# Designing a minibinder against a bacterial DinB family protein

Target DinB family protein: MDVFEAVVESWDRQARIIDSLAELVTDKNRKVTPGEERLELDMQLCHIHGCRKGWLKQSSPQHLQGLGMAMVQVSEDDWQPNPDLNIIREQVKLSAKAVRDAFTDAVAAGKETLEPYDHPVLFLQHMLWHEGWHAGQIILALRNAGEEPTEEWEEKHIWELWRGVEVWP

Starting binder: HSDEREQKALKILFRIFFKMFSGGDGLSSSSRKKLQDLFYELMNAMDNNDDNVDLDKLMEKLLEL

Modelled complex:
Amino acid sequence: MDVFEAVVESWDRQARIIDSLAELVTDKNRKVTPGEERLELDMQLCHIHGCRKGWLKQSSPQHLQGLGMAMVQVSEDDWQPNPDLNIIREQVKLSAKAVRDAFTDAVAAGKETLEPYDHPVLFLQHMLWHEGWHAGQIILALRNAGEEPTEEWEEKHIWELWRGVEVWP
Amino acid sequence: HSDEREQKALKILFRIFFKMFSGGDGLSSSSRKKLQDLFYELMNAMDNNDDNVDLDKLMEKLLEL
């Protein structure tokens, strides 16, 4: 596996991790926060998707085709997460693929940059770091809801998935 | 619409991102909500190619935060 293939694989593994965490957001827990003045669980997912779209708009706007909003406008100057969590999860999956495709197309075209990043790898690495930030907040919010994932769940859906091999039985 | 209108929208979008990520610690919950609403208003306008969105007014709202 060359370095660019490994970078794409790292994004694909993170995307599956985010999808697994998104399945833990439910109608009962969606408004729980990781702390005072932090994003609610459903807003964490919408924020991840929205930031992916915002970066794509700057760097690779053709890859926005087919992407929608995870938020809905409930009144003038008021946007809220979509009441249907399945729509949010679907959009999160679609934007992960769009980011992947923007990266792979840039590399295939020999691009030296993906604005505003001075290299396509730095584009993908920044999003990977940003979403790790929000994945941690999602776990903390689930803990505050009394629904923190078990060690077995985290191993199967996060750490084993990230390593690509089972470490525990 | 014009490349200049799209470039102005992108400039506003990235200023919103910098407010949210590069040092946004210290924003009240109400200021953060206003910033999020501005972000999604802009994103929706760009998705729908809505020329009626007043980008100068959005920038003024952003700078007041």

All structures and effects on binding described here are computed predictions, untested by experiment.

## 1. L10I, F17Y, S29T and K33M

What is the predicted effect of L10I, F17Y, S29T and K33M together on binding? Strongly negative. In the starting binder, our template, L10 rests on target K57 and Q58, F17 on C51 and G54, and S29 grazes E37. Binder K33 forms a salt bridge with target D78 and a hydrogen bond to the W79 backbone. The variant cannot be placed reliably, and no single change can be blamed. The template stays.

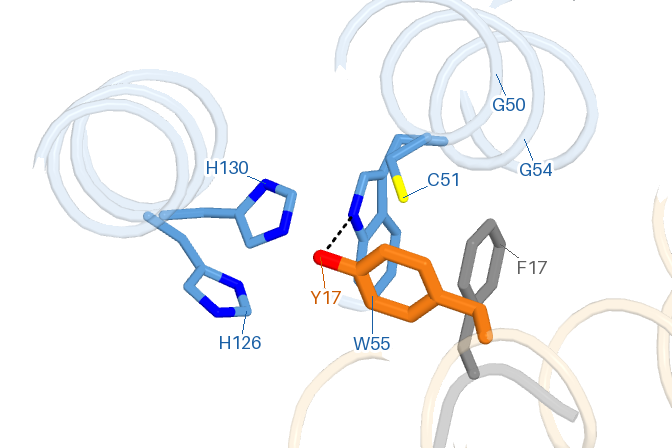
F17Y near target C51 and G54, with the old side chain gray, the new one orange and target residues blue. These views use one predicted model apiece and draw its polar contacts as dashes; some don't hold up in repeat predictions, and the text doesn't count them.

## 2. R32E

Is R32E a predicted gain or loss for binding? A loss. R32, on binder helix 2, hydrogen-bonds to the backbone of target E37, despite the like charge of nearby R38. The variant's pose is uncertain, but glutamate probably forfeits that bond and repels E37.

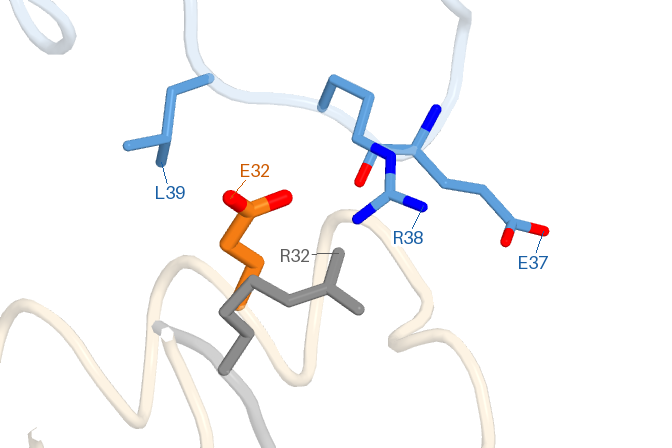
R32E beside target E37, R38 and L39.

## 3. F21T

Any predicted binding benefit from F21T? No benefit, no harm. F21, on binder helix 1, leans on target H130, while threonine finds no lasting partner. The ring seems dispensable, though the template keeps it.

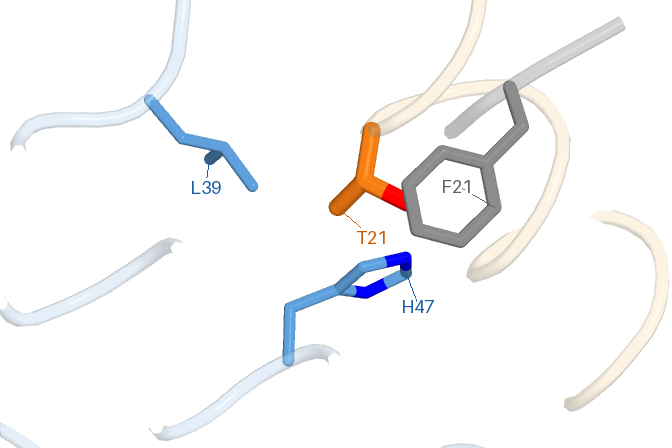
F21T near target L39 and H47, with the old binder overlaid on the new pose.

## 4. Y40H

How is Y40H expected to affect binding? Very negatively. Binder Y40 nestles among target M43, M69, M71 and W79 and hydrogen-bonds to the C46 backbone. No dependable pose emerges with histidine, which is presumably too short and polar for this greasy pocket.

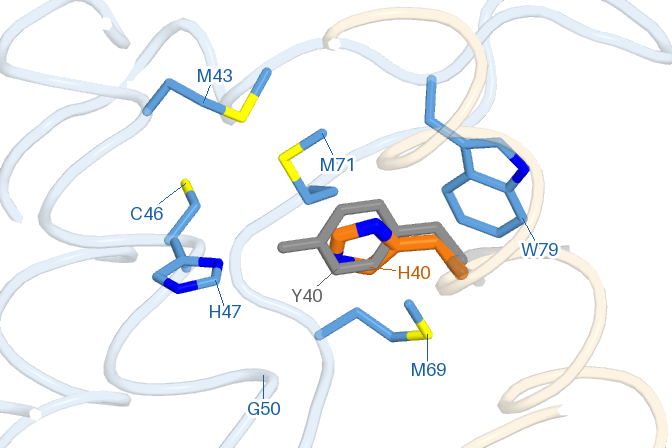
Y40H among target M43, C46, M69, M71 and W79.

## 5. F21Q, D37R, F39H and M46E

Do F21Q, D37R, F39H and M46E add up to a gain or a loss? A predicted loss. In the template, F21 touches target H130, D37 lies along D77 to W79, F39 covers G50, and M46 meets K57. Making hydrophobic positions polar may be costly, but without a trustworthy pose or separate changes, the cause stays open.

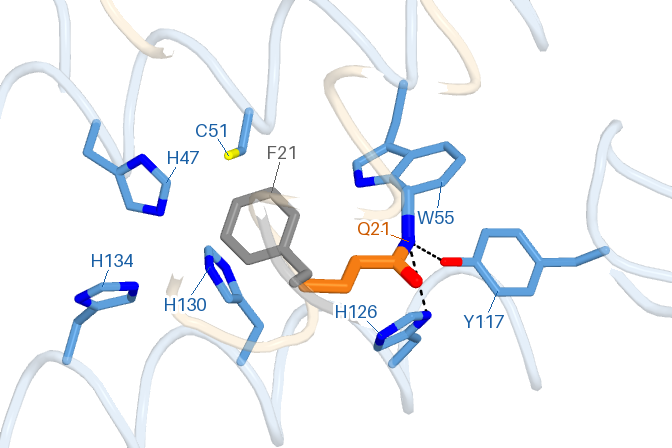
F21Q near target W55, H126 and H130.

## 6. M46R

Does M46R offer any binding benefit? None; it is predicted to be a major liability. Binder M46 lies against target K57. The variant's placement is unclear, but arginine would plausibly bring two positive charges together.

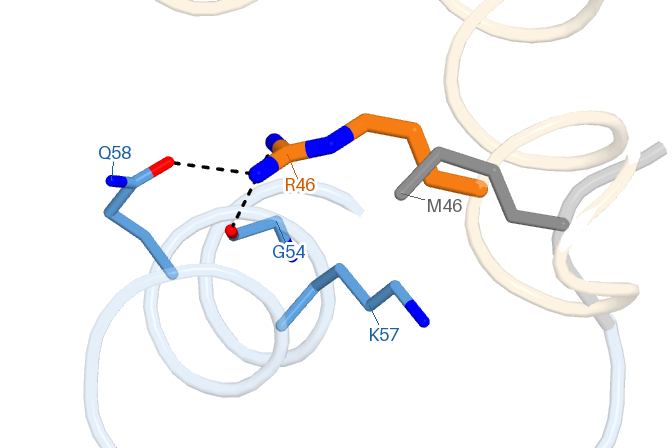
M46R beside target G54, K57 and Q58.

## 7. F17L

What is the modelled effect of F17L on binding? Positive. Binder F17 sits on target C51 and G54, whereas leucine sits on G54 and W55, suggesting that a smaller aliphatic group fits this helix surface better. Other contacts shift too: binder S29 gains a hydrogen bond to target E37, and binder M43 leaves target M69. This variant becomes the template.

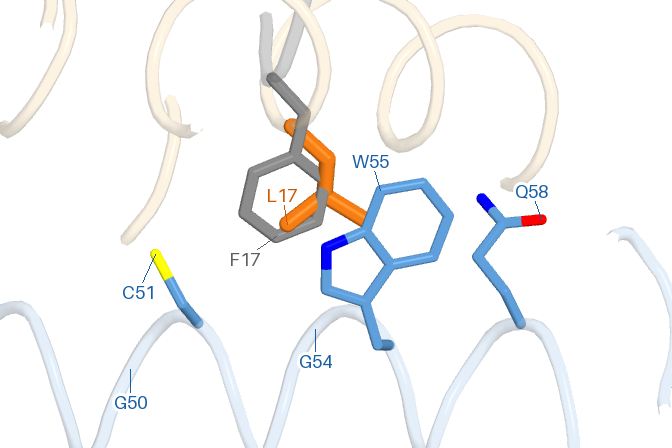
F17L against target C51, G54 and W55.

## 8. E41D

Would you call E41D a gain or a loss for binding? A predicted gain. Both acids lie near the negatively charged target D77, but the shorter aspartate adds a hydrogen bond to target W79. Binder K61 also gains a salt bridge with D77. Both additions may help, and D41 joins the template.

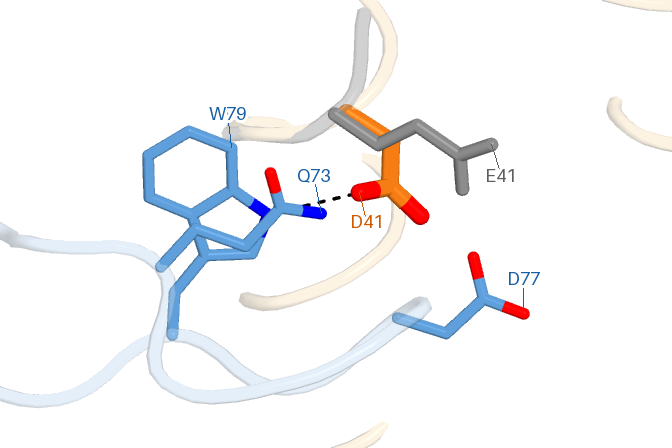
E41D beside target Q73, D77 and W79.

## 9. D37N

Any binding benefit from D37N? No, it is a predicted liability. Binder D37 touches target D77 and W79 and bonds to the W79 backbone, close to the like charge of D78. Asparagine keeps those contacts, removes the charge and adds a bond to the D77 backbone, so the contacts do not explain the loss.

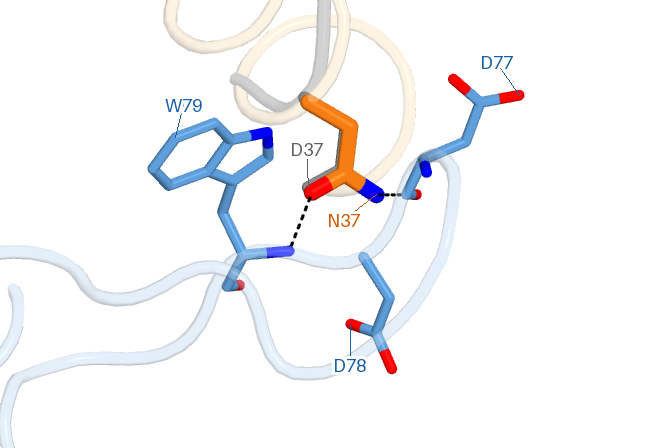
D37N alongside target D77, D78 and W79.

## 10. L17M

What is the computed effect of L17M on binding? Neutral. Methionine keeps leucine's contacts with target G54 and W55 and also reaches C51. Either aliphatic side chain seems to serve, and L17 stays.

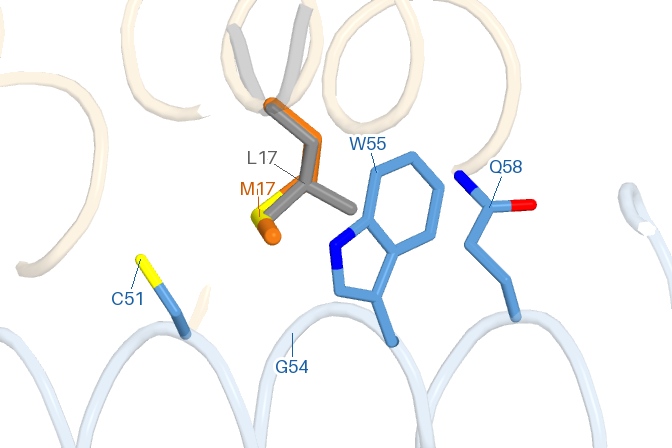
L17M against target C51, G54 and W55.

## 11. L13T

Is L13T a gain or a loss for predicted binding? Seemingly neither; a wash. Binder L13 rests on target K57 and Q58, while threonine holds no stable contact. Nearby, binder L10 loses contacts, F14 changes partners and K11 gains a salt bridge with target E115, perhaps balancing out. The template keeps L13.

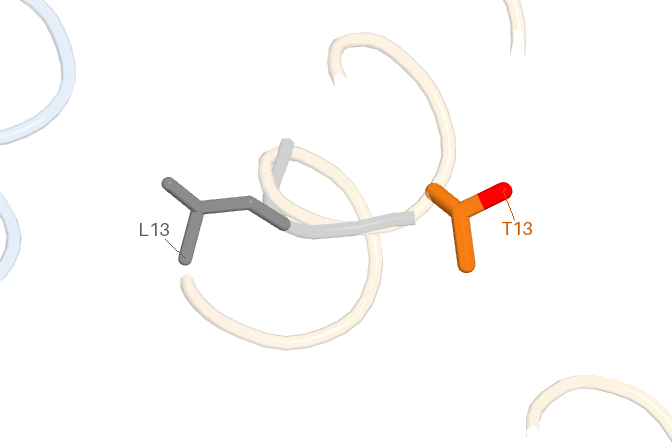
L13T, with the old binder overlaid on the new pose and no target residue near enough to draw.

## 12. Y40L

Is any binding benefit expected from Y40L? None; it does harm. Leucine still touches target M71 and W79 but loses tyrosine's contact with M43 and its bond to the C46 backbone. Together with Y40H, this suggests the pocket rewards both a large ring and its hydroxyl.

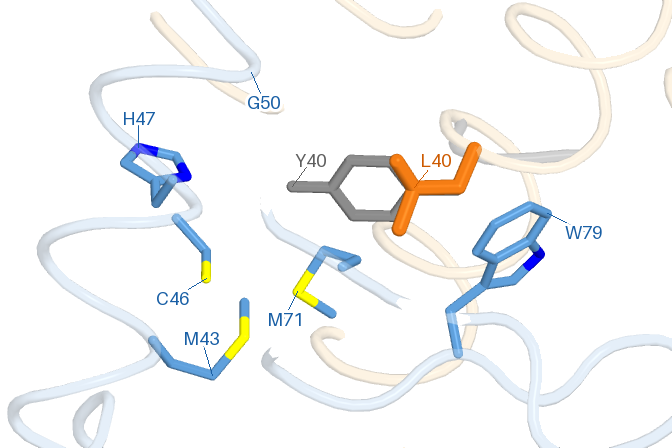
Y40L among target M43, C46, M71 and W79.

## 13. F18T, F21T, D37N and D41S

What is the joint effect of F18T, F21T, D37N and D41S on modelled binding? Positive. On binder helix 1, T18 brushes target W55, where F18 has no regular partner. T21 meets target C51, W55 and H130, where F21 meets H126 and H130.

On helix 2, N37 adds a bond to the target D77 backbone, and S41 keeps the bond to W79. Removing both negative charges may suit this acidic stretch, although binder K61 loses its salt bridge. Alone, D37N hurts and F21T is neutral in the starting binder, so credit belongs only to the combination. All four changes enter the template.

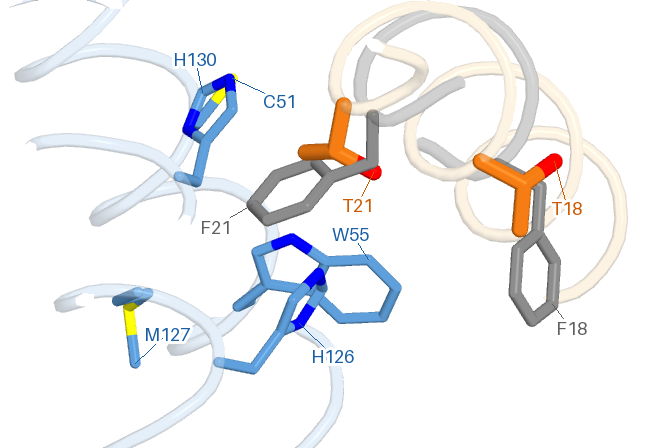
F21T and F18T near target C51, W55, H126 and H130.

## 14. L17D

Does L17D come out as a gain or a loss for binding? A large predicted loss. Binder L17 covers target G54 and W55. Aspartate yields no reliable pose, probably because burying a charge on this nonpolar patch is costly.

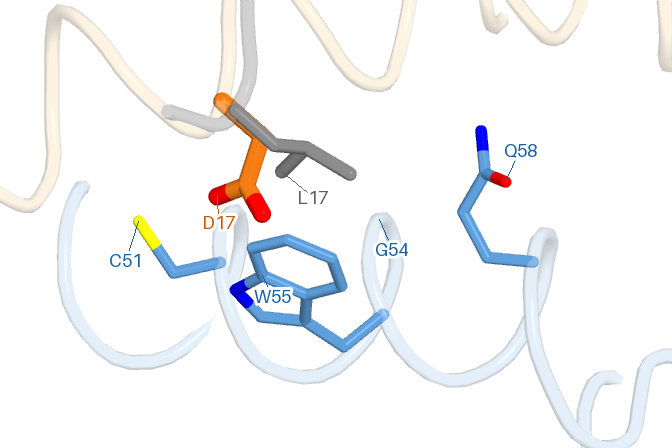
L17D near target G54 and W55, with the variant overlaid on the template's pose.

## 15. G24I

Any binding benefit from G24I? Yes, a predicted benefit. Binder G24 only skims target R38, while isoleucine supplies a side chain that settles on H47. Neighboring binder D25 gains contact with target R38 and a hydrogen bond to W133. The wider interface likely explains the gain, and I24 joins the template.

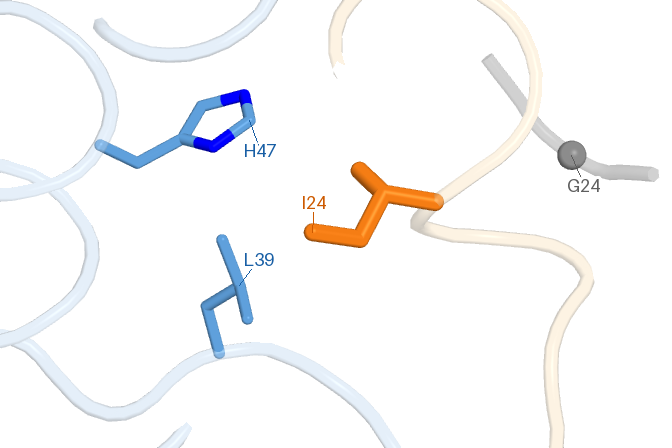
G24I near target L39 and H47, with the old binder overlaid on the new pose.

## 16. F39W

What effect is F39W predicted to have on binding? A strongly negative one. Both rings lie over target G50 and G54, but with tryptophan, binder M43 loses contact with target G54 and K57. Glycines allow a close approach, and the bulkier ring may prop the helices apart.

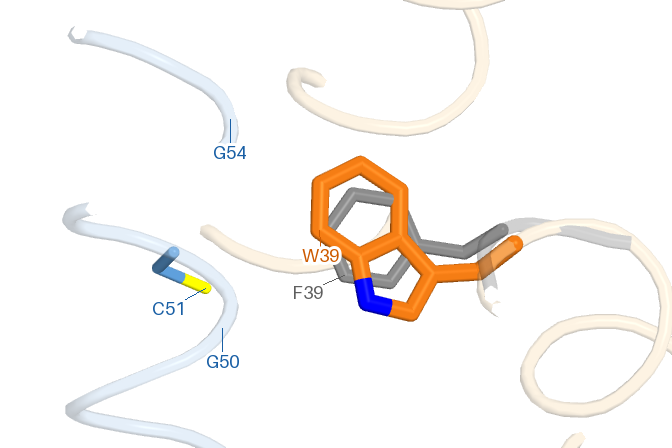
F39W over target G50, C51 and G54.

## 17. S29A

Is S29A an expected gain or loss for binding? Seemingly neither. Binder residue 29 bonds to target E37 through its own backbone, which alanine preserves, so the hydroxyl appears unnecessary. Binder M43 loses contact with target K57 at no evident cost. The template keeps S29.

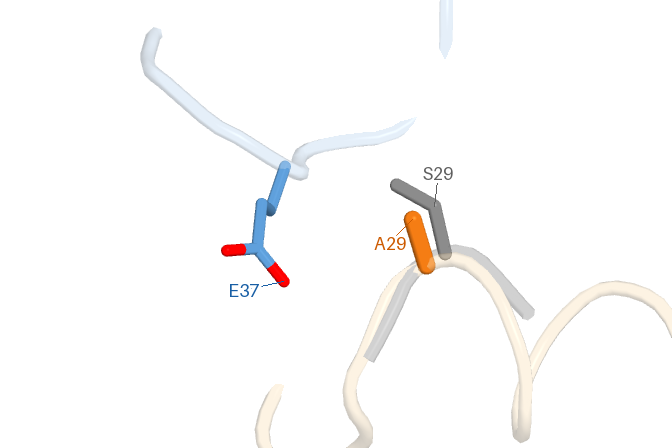
S29A beside target E37.

## What this target wants from a binder

The best design is variant 15: HSDEREQKALKILFRILTKMTSGIDGLSSSSRKKLQNLFYSLMNAMDNNDDNVDLDKLMEKLLEL

It carries F17L, F18T, F21T, G24I, D37N and E41S, and is predicted to bind far better than the start, with a confidently modelled interface.

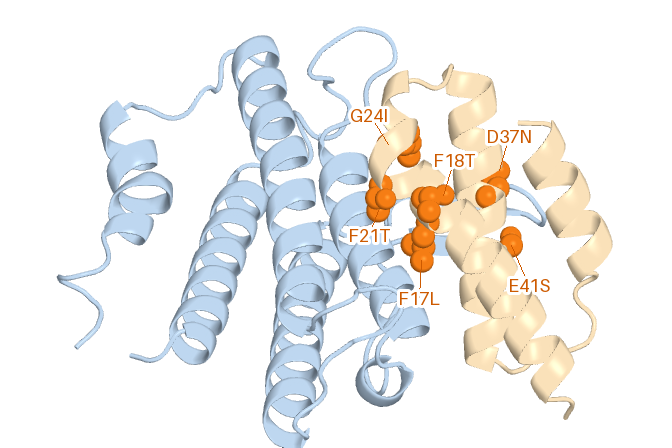
The final complex, with the target pale blue, the binder pale orange and side chains that differ from the start as orange spheres.

The predictions favor well-sized hydrophobic groups along the target helix spanning H47 to Q58: leucine or methionine at binder position 17, isoleucine at 24 and phenylalanine at 39. Position 40 favors tyrosine, set against the target's methionines and W79.

Around this core, the models favor polar contacts. Binder R32 bonds to the backbone of target E37, and binder K33 and D47 pair with target D78 and K53, though neither salt bridge is tested alone. Neutral hydrogen-bonding residues at binder positions 37 and 41 suit target D77 to W79 when introduced together with threonines at 18 and 21. Binder positions 13 and 29 tolerate the smaller residues tried.

The predictions disfavor an acid at binder position 17 or 32, tryptophan at 39, histidine or leucine at 40, arginine at 46, and D37N on its own.